The target is UPF0225 protein Isova_0155, from Actinomycetes.

Target sequence: MDDSDRCPCLSGETYGACCGPLHRGARTAATAEALMRSRYSAFAVGDARYLLATWHPSTRPSSLELDPDQVWRRLDVLATRAGGPFDDAGEVEFAASFRDASTGERGRLHEVSRFVRDGGTWFYVDGDVGP

Starting minibinder: QIDYRKYFSEKELKRLERKARRYLENPERPGSEEDAEEVFEALKRFYGSAKYSMPKKQKKKIIQEFLLALQ

Structure prediction before any mutation:
């Protein structure tokens, strides 16, 4: 993905002005929502390394492979609870749409994601996930 | 590594362990995919939206690692 492309998280920014610097390690997310958006963009571009690095160690998978046929199409951030620049914990509720490129099947998910800031850095912990 | 005892009762862990073991011992058995899906669904909170991006082989690896963590 080029820095001039529209960021997959649908912030309205380019990738280079939004999630790109986070994926490259030039910056860290300042809020739980910024981390959530950067992780959504990482799913969209297939960056499993970034997803593992931003998972809290207590829940981090040993490895992660991403299906290249899973195409993410839309992200709607529905609510946040705490997770601001001075908080140590936060939740982000979102819905997202996806399509299987091999079959054309479409789907939608809903998640309330939990985040903590540990040592000044935001991490994804886990979430309540469903259709 | 996830400490599953923090999230599941011993009874639930025994049930999930049995299903995981049955799946891994005979993946071609009728009902084996349902066993695997039940275990994976119980673990879904730890993977969030990633569960929707995981290929079948990653889901199998998660179940294998779950079983090993209970030994």
């Amino acid at each position: 993905m080029d820095d001039s492309d529209r960021c997959p998280c649908l912030s309205g920014e380019t990738y280079g002005a939004c999630c790109g610097p986070l994926h490259r390690g030039a910056r860290t997310a300042a809020t739980a929502e910024a981390l959530m958006r950067s992780r959504y963009s990482a799913f969209a571009v297939g960056d499993a390394r970034y997803l593992l690095a931003t998972w809290h160690p207590s829940t981090r998978p040993s490895s992660l492979e991403l299906d290249p046929d899973q195409v993410w199409r839309r992200l709607d951030v529905l609510a946040t609870r705490a997770g601001g620049p001075f908080d140590d914990a936060g939740e982000v509720e979102f819905a997202a749409s996806f399509r299987d490129a091999s079959t054309g099947e479409r789907g939608r998910l809903h998640e309330v994601s939990r985040f903590v800031r540990d040592g000044g850095t935001w991490f994804y912990v886990d979430g309540d996930v469903g259709p | 590594q996830i400490d599953y005892r923090k999230y599941f009762s011993e009874k639930e862990l025994k049930r999930l362990e049995r299903k995981a073991r049955r799946y891994l011992e005979n993946p071609e058995r009728p009902g084996s995919e349902e066993d695997a899906e039940e275990v994976f669904e119980a673990l879904k909170r730890f993977y969030g939206s990633a569960k929707y991006s995981m290929p079948k082989k990653q889901k199998k690896k998660i179940i294998q690692e779950f079983l090993l963590a209970l030994q």

All structures and binding changes described here are computational predictions, not observations.

What happens on mutating binder tyrosine 47 to glutamate, serine 49 to methionine and glutamate 65 to arginine? On the target, the tyrosine touches Pro61, the serine Leu109 and Glu111, and the glutamate Ser62.

Result: The design comes out far behind the start in the prediction. It has no reliable placement, so contacts cannot say why.

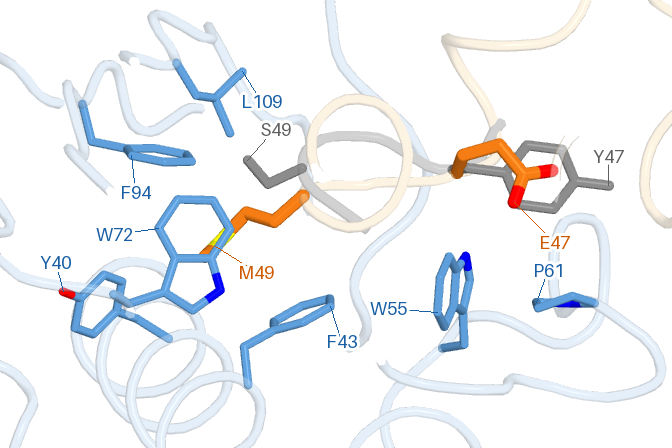
Serine 49 to methionine and tyrosine 47 to glutamate (old gray, new orange), with target Phe43 and Pro61 (blue). In every panel, a dashed line is a polar contact in that particular model; a bond that most other predictions lack is treated as absent in the text.

What about binder lysine 56 to arginine and lysine 57 to arginine? Only Lys57 has a steady contact, a salt bridge to target Glu65.

Result: This pair comes out ahead and is carried forward. Arg57 keeps the bridge and also lies against that glutamate, perhaps helped by its broad, flat end. Arg56 stays free, and binder Ser53 loses touch with target Phe43.

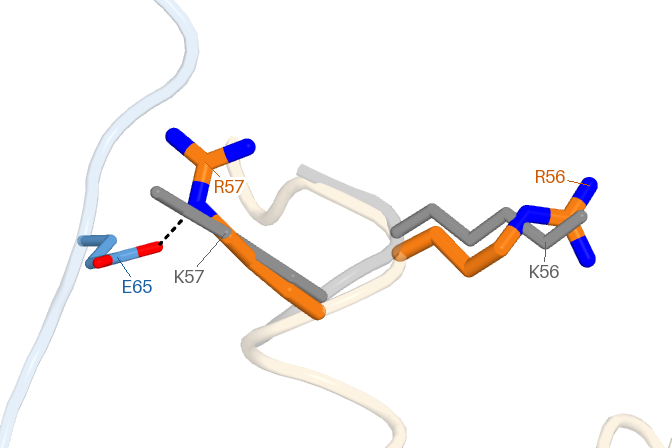
Lysines 56 and 57 to arginine, with target Glu65.

How do binder arginine 45 to lysine, tyrosine 52 to phenylalanine and glutamine 58 to glycine fare? The arginine pairs with target Asp126; the other two hydrogen-bond to the target's backbone.

Result: They come out far behind the best design so far, with no dependable pose. Each removes hydrogen-bonding groups, a possible cause.

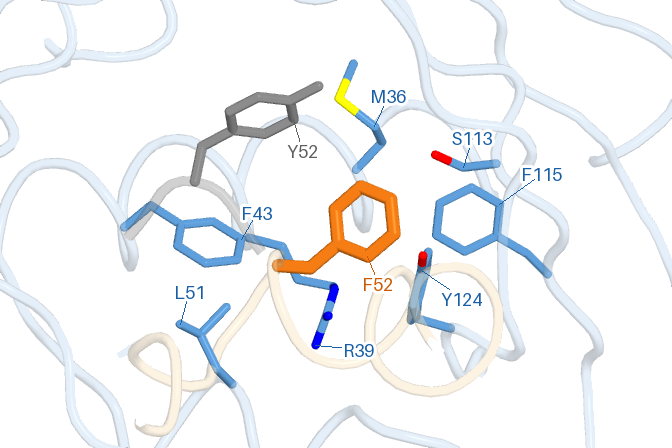
Tyrosine 52 to phenylalanine, overlaid on the earlier pose, with target Phe43 and Tyr124.

What follows from binder tyrosine 52 to tryptophan, glutamine 58 to lysine and glutamate 65 to threonine? Their target partners include Trp72, Leu64 and Ser62, respectively.

Result: The prediction puts this design far behind, its position uncertain. Added bulk or disrupted hydrogen bonds could be responsible.

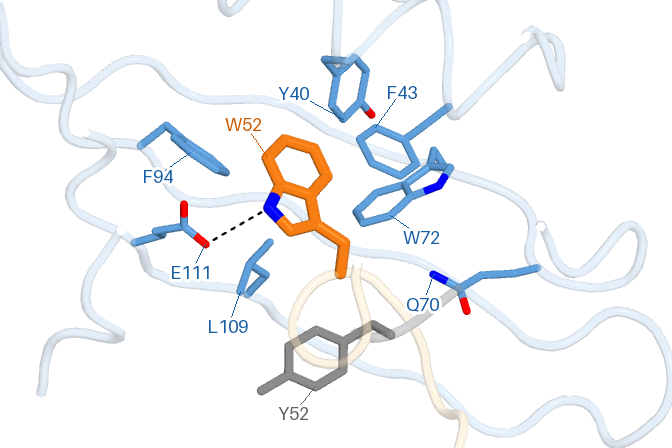
Tyrosine 52 to tryptophan, with target Gln70 and Trp72.

What if the binder takes arginine 45 to lysine and tyrosine 47 to glutamine? The arginine bridges to target Asp126, and the tyrosine rests on target Pro61.

Result: It comes out far behind, without a convincing pose. Charge is conserved, so arginine's shape or tyrosine's ring may matter.

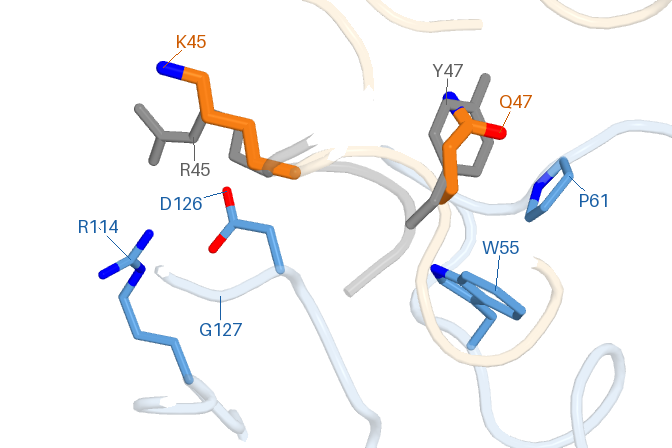
Arginine 45 to lysine and tyrosine 47 to glutamine, overlaid on the earlier pose, with target Asp126 and Pro61.

How about binder glutamate 37 to lysine with serine 49 to methionine? The glutamate has no steady partner; the serine touches target Leu109 and hydrogen-bonds to target Glu111.

Result: The design comes out ahead, and both mutations stay. Met49 trades those hydrogen bonds for packing among target Tyr40, Phe43, Trp72, Phe94 and Leu109. Lys37 makes no lasting contact, so filling this hydrophobic pocket is the likelier cause. The methionine's earlier setback probably reflects its companion mutations.

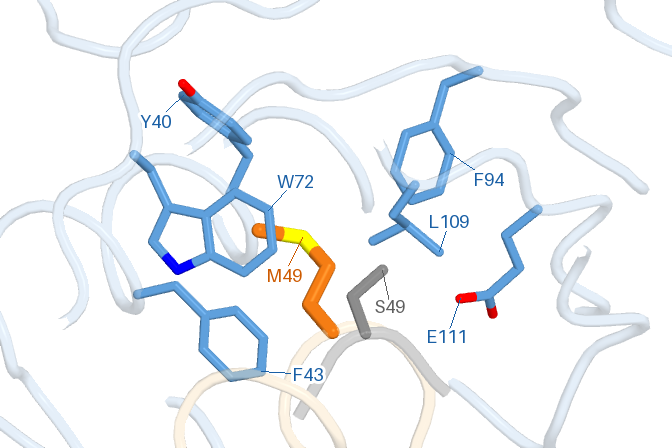
Serine 49 to methionine, with target Tyr40, Phe43, Trp72 and Phe94.

What comes of binder methionine 49 to glycine and arginine 57 to lysine? One fills the pocket, and the other pairs with target Glu65.

Result: This design falls far behind in the prediction and cannot be placed reliably. Glycine would presumably leave the pocket empty.

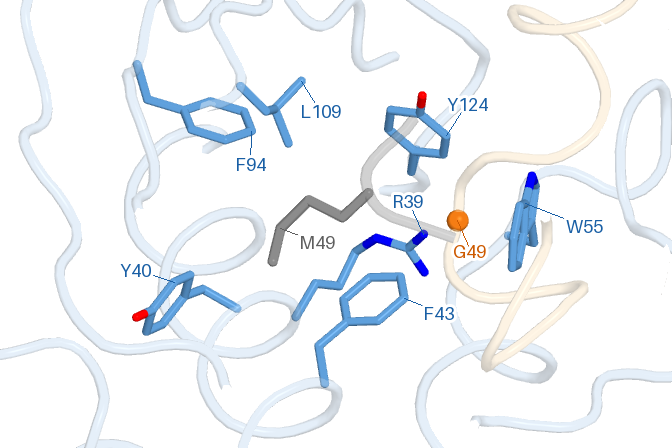
Methionine 49 to glycine, overlaid on the earlier pose, with target Phe43 and Phe94.

Where do binder arginine 45 to leucine and phenylalanine 46 to valine lead? On the target, the arginine engages Asp126 and Gly127, the phenylalanine Trp55 and Thr59.

Result: They come out far behind. Leu45 keeps the backbone hydrogen bond to Gly127 but loses the salt bridge, and Val46 only grazes the target. These losses apparently outweigh a new hydrogen bond from binder Tyr7 to Asp126.

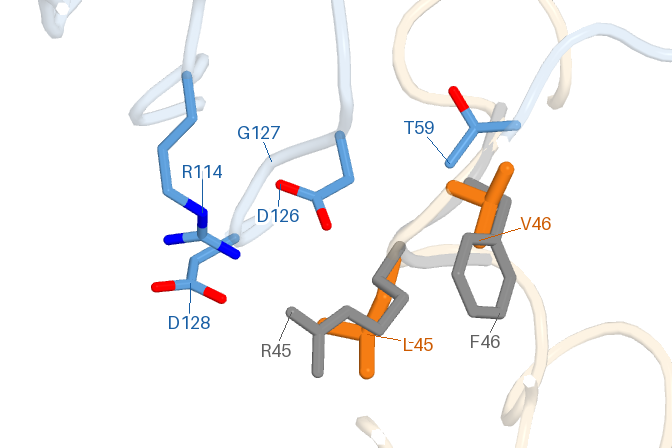
Arginine 45 to leucine and phenylalanine 46 to valine, with target Thr59 and Asp126.

What about binder methionine 49 to tyrosine, arginine 57 to asparagine and glutamine 58 to phenylalanine? The methionine occupies the pocket; the others hold target Glu65.

Result: The trio lands far behind, with no settled pose. Pocket crowding or lost polar bonds may contribute.

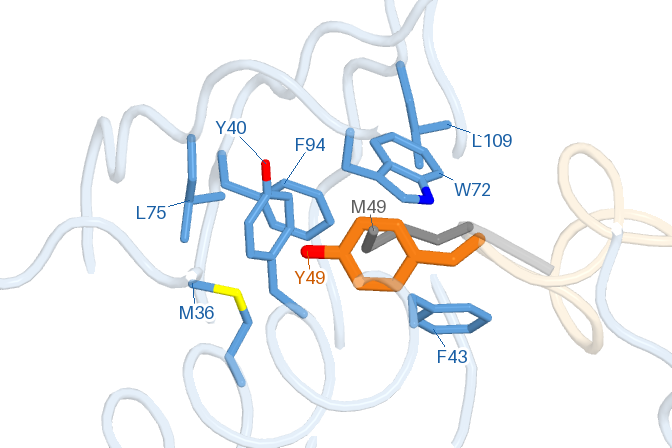
Methionine 49 to tyrosine, with target Tyr40, Phe43 and Trp72.

How does the binder respond to arginine 29 to glutamate, phenylalanine 40 to methionine and tyrosine 52 to arginine? Only the tyrosine has steady target contacts, with Trp72, Phe98 and Leu109.

Result: It comes out ahead in the prediction, and all three are kept. Arg52 lies against the same residues, possibly adding attraction between its charge and the aromatic rings. Glu29 and Met40 gain no partners, so contacts alone do not explain the gain.

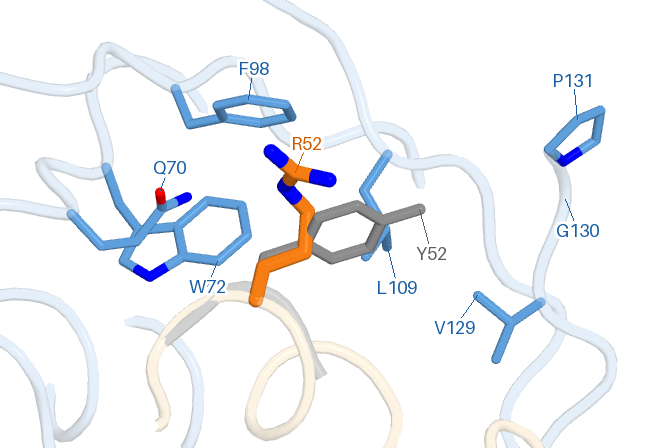
Tyrosine 52 to arginine, with target Trp72, Phe98 and Leu109.

What do binder methionine 49 to phenylalanine and proline 55 to isoleucine do? The methionine sits in the pocket, and the loop proline leans on target Glu65.

Result: They come out far behind, leaving the pose unclear. A rigid ring may fit poorly, or the loop may need proline's stiffness.

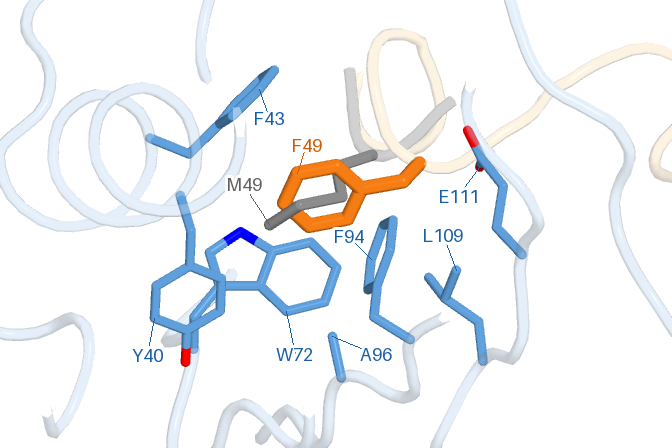
Methionine 49 to phenylalanine, with target Phe43 and Phe94.

What happens with binder isoleucine 2 to alanine, glutamine 58 to glutamate and lysine 61 to threonine? The isoleucine touches target Thr59; the others hydrogen-bond to target Ser63.

Result: The design finishes far behind, lacking a trustworthy placement. One possible reason is that glutamate's side chain cannot donate hydrogen bonds as glutamine's does.

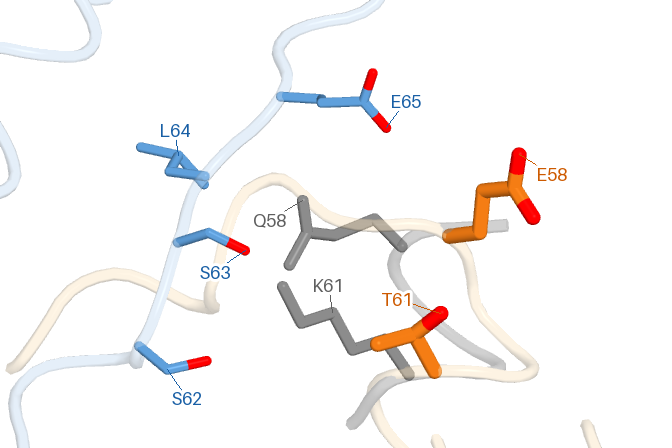
Glutamine 58 to glutamate and lysine 61 to threonine, overlaid on the earlier pose, with target Ser63.

How do binder phenylalanine 46 to histidine and arginine 52 to alanine compare? The phenylalanine now only brushes the target, while the arginine covers target Trp72, Phe98 and Leu109.

Result: This pair comes out behind. His46 remains marginal. Ala52 keeps Trp72 and gains a backbone hydrogen bond to target Gln70, but loses Phe98 and Leu109, probably through its shorter reach.

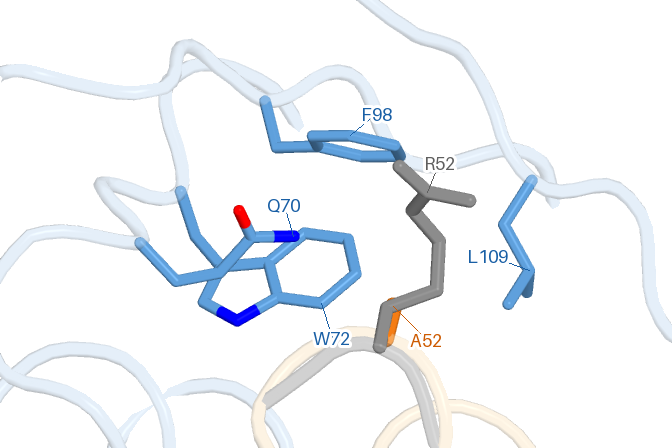
Arginine 52 to alanine, with target Gln70, Trp72 and Phe98.

And binder phenylalanine 46 to glutamate with arginine 52 to methionine? The phenylalanine skims target Asp126, and the arginine lies on the aromatic patch.

Result: These come out far behind, with no clear pose. Glutamate might repel Asp126, and methionine has no charge to offer the rings.

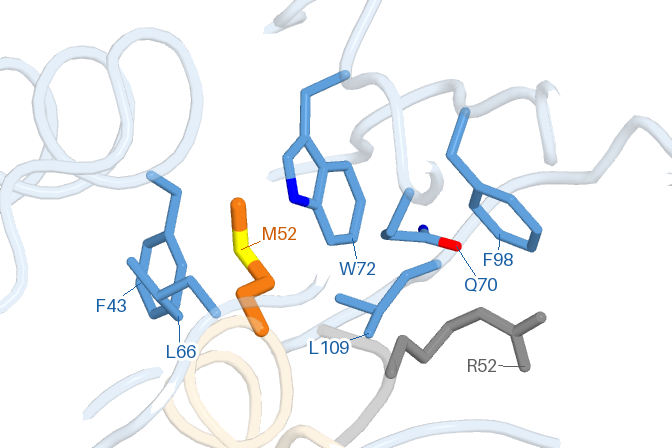
Arginine 52 to methionine, overlaid on the earlier pose, with target Trp72 and Phe98.

What follows binder tyrosine 47 to methionine and methionine 49 to isoleucine? They contact target Pro61 and the pocket, respectively.

Result: The prediction leaves the design far behind and its placement doubtful. Hydrophobic character alone seems insufficient at one or both sites.

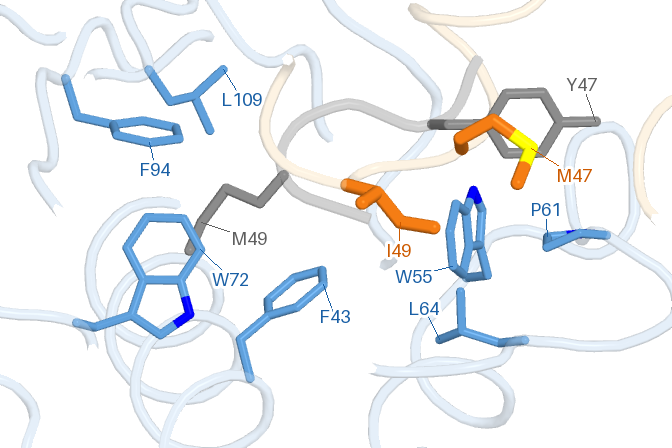
Methionine 49 to isoleucine and tyrosine 47 to methionine, with target Phe43 and Pro61.

What of binder phenylalanine 46 to arginine, methionine 49 to isoleucine and alanine 50 to asparagine? The first scarcely meets the target; the others press on its Phe43.

Result: The design comes out far behind, without a reliable complex. Polar asparagine and branched isoleucine may suit this aromatic surface poorly.

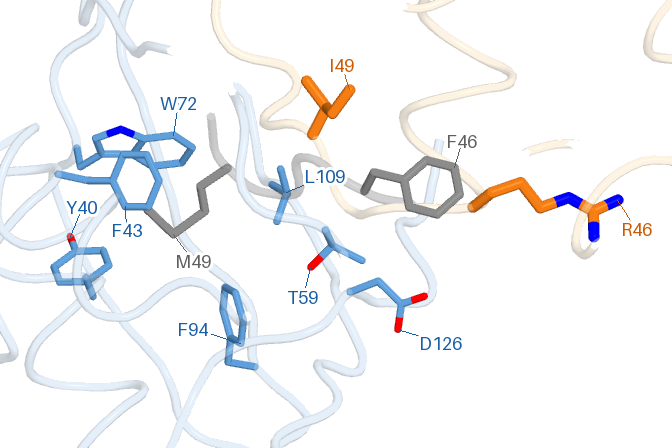
Methionine 49 to isoleucine and phenylalanine 46 to arginine, overlaid on the earlier pose, with target Phe43 and Asp126.

How about binder glutamine 1 to alanine, glycine 48 to lysine and methionine 49 to isoleucine? The glutamine grazes target Pro57, the glycine grazes target Glu111, and the methionine fills the pocket.

Result: Far behind is where they come out, with the pose unresolved. The loop may need glycine's flexibility, or the pocket methionine's reach.

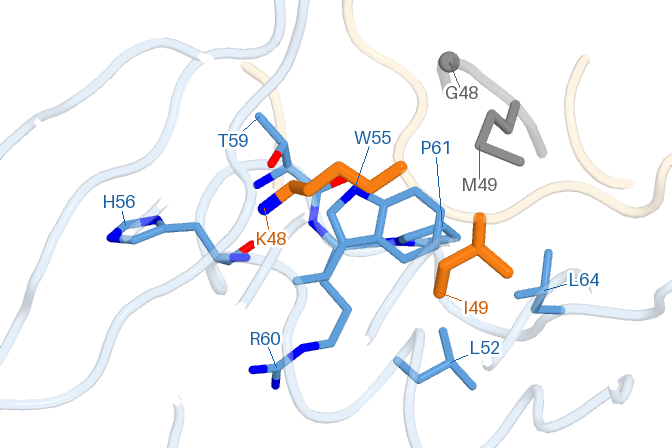
Methionine 49 to isoleucine and glycine 48 to lysine, overlaid on the earlier pose, with target Trp55 and Pro61.

Where do binder methionine 49 to lysine, arginine 52 to leucine and proline 55 to serine lead? The first two share target Trp72 and Leu109; the proline touches target Glu65.

Result: They come out far behind, and no dependable arrangement emerges. Burying lysine's charge in the pocket would probably be costly.

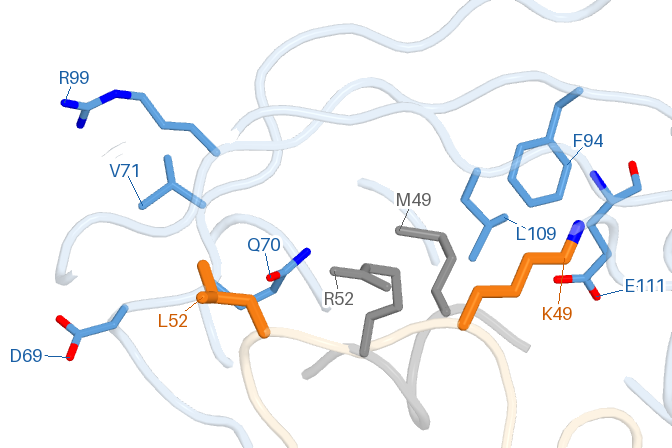
Arginine 52 to leucine and methionine 49 to lysine, with target Phe94 and Leu109.

What happens with binder arginine 45 to asparagine and arginine 57 to tyrosine? They form salt bridges with target Asp126 and Glu65, respectively.

Result: The design comes out far behind in the prediction. Tyr57 hydrogen-bonds to that glutamate, but Asn45 merely brushes target Val129, and hydrogen bonds to target Ser63 disappear. Losing both bridges plausibly loosens the interface.

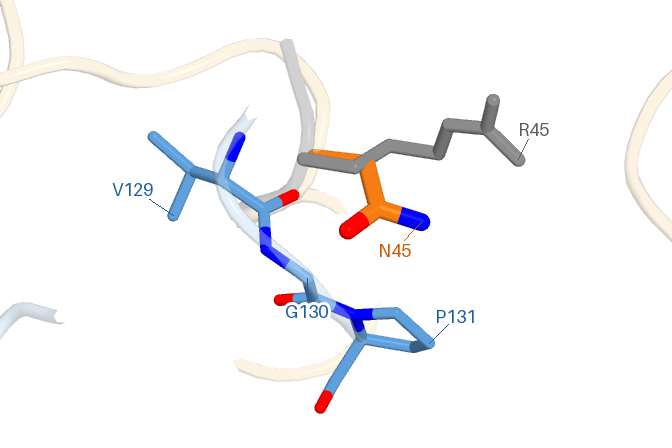
Arginine 45 to asparagine, with the old binder overlaid on the new pose and target Val129.

The best design overall comes out far ahead of the start in the prediction, with a confidently modelled interface. It carries Glu29, Lys37, Met40, Met49, Arg52, Arg56 and Arg57.

Final sequence: QIDYRKYFSEKELKRLERKARRYLENPEEPGSEEDAKEVMEALKRFYGMAKRSMPRRQKKKIIQEFLLALQ

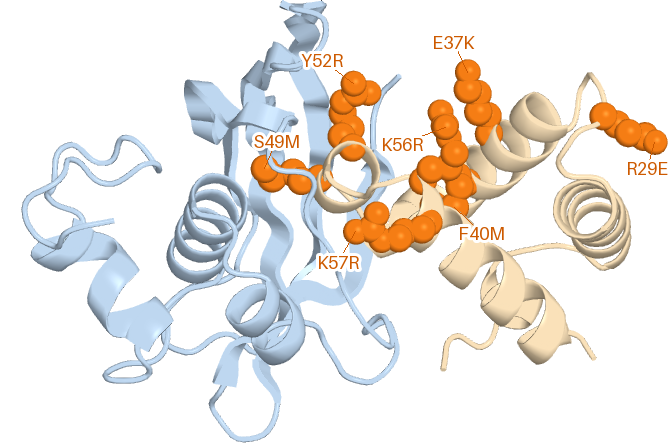
The final complex, with the target pale blue, the binder pale orange and mutated side chains as orange spheres.

What does this target want from a binder? The predictions favor a flexible, unbranched methionine at binder position 49, among target Tyr40, Phe43, Trp72, Phe94 and Leu109, and a long arginine at 52 across target Trp72 and Phe98. They also favor arginines at 45 and 57, paired with target Asp126 and Glu65, a tyrosine at 47 on target Pro61, and a glutamine at 58 hydrogen-bonding to the target's backbone.

Designs fare worse in the predictions when they remove those salt bridges, shorten residue 52, or put glycine or a branched, aromatic or charged side chain at 49. Because the mutations come in groups, each single-position preference remains an inference.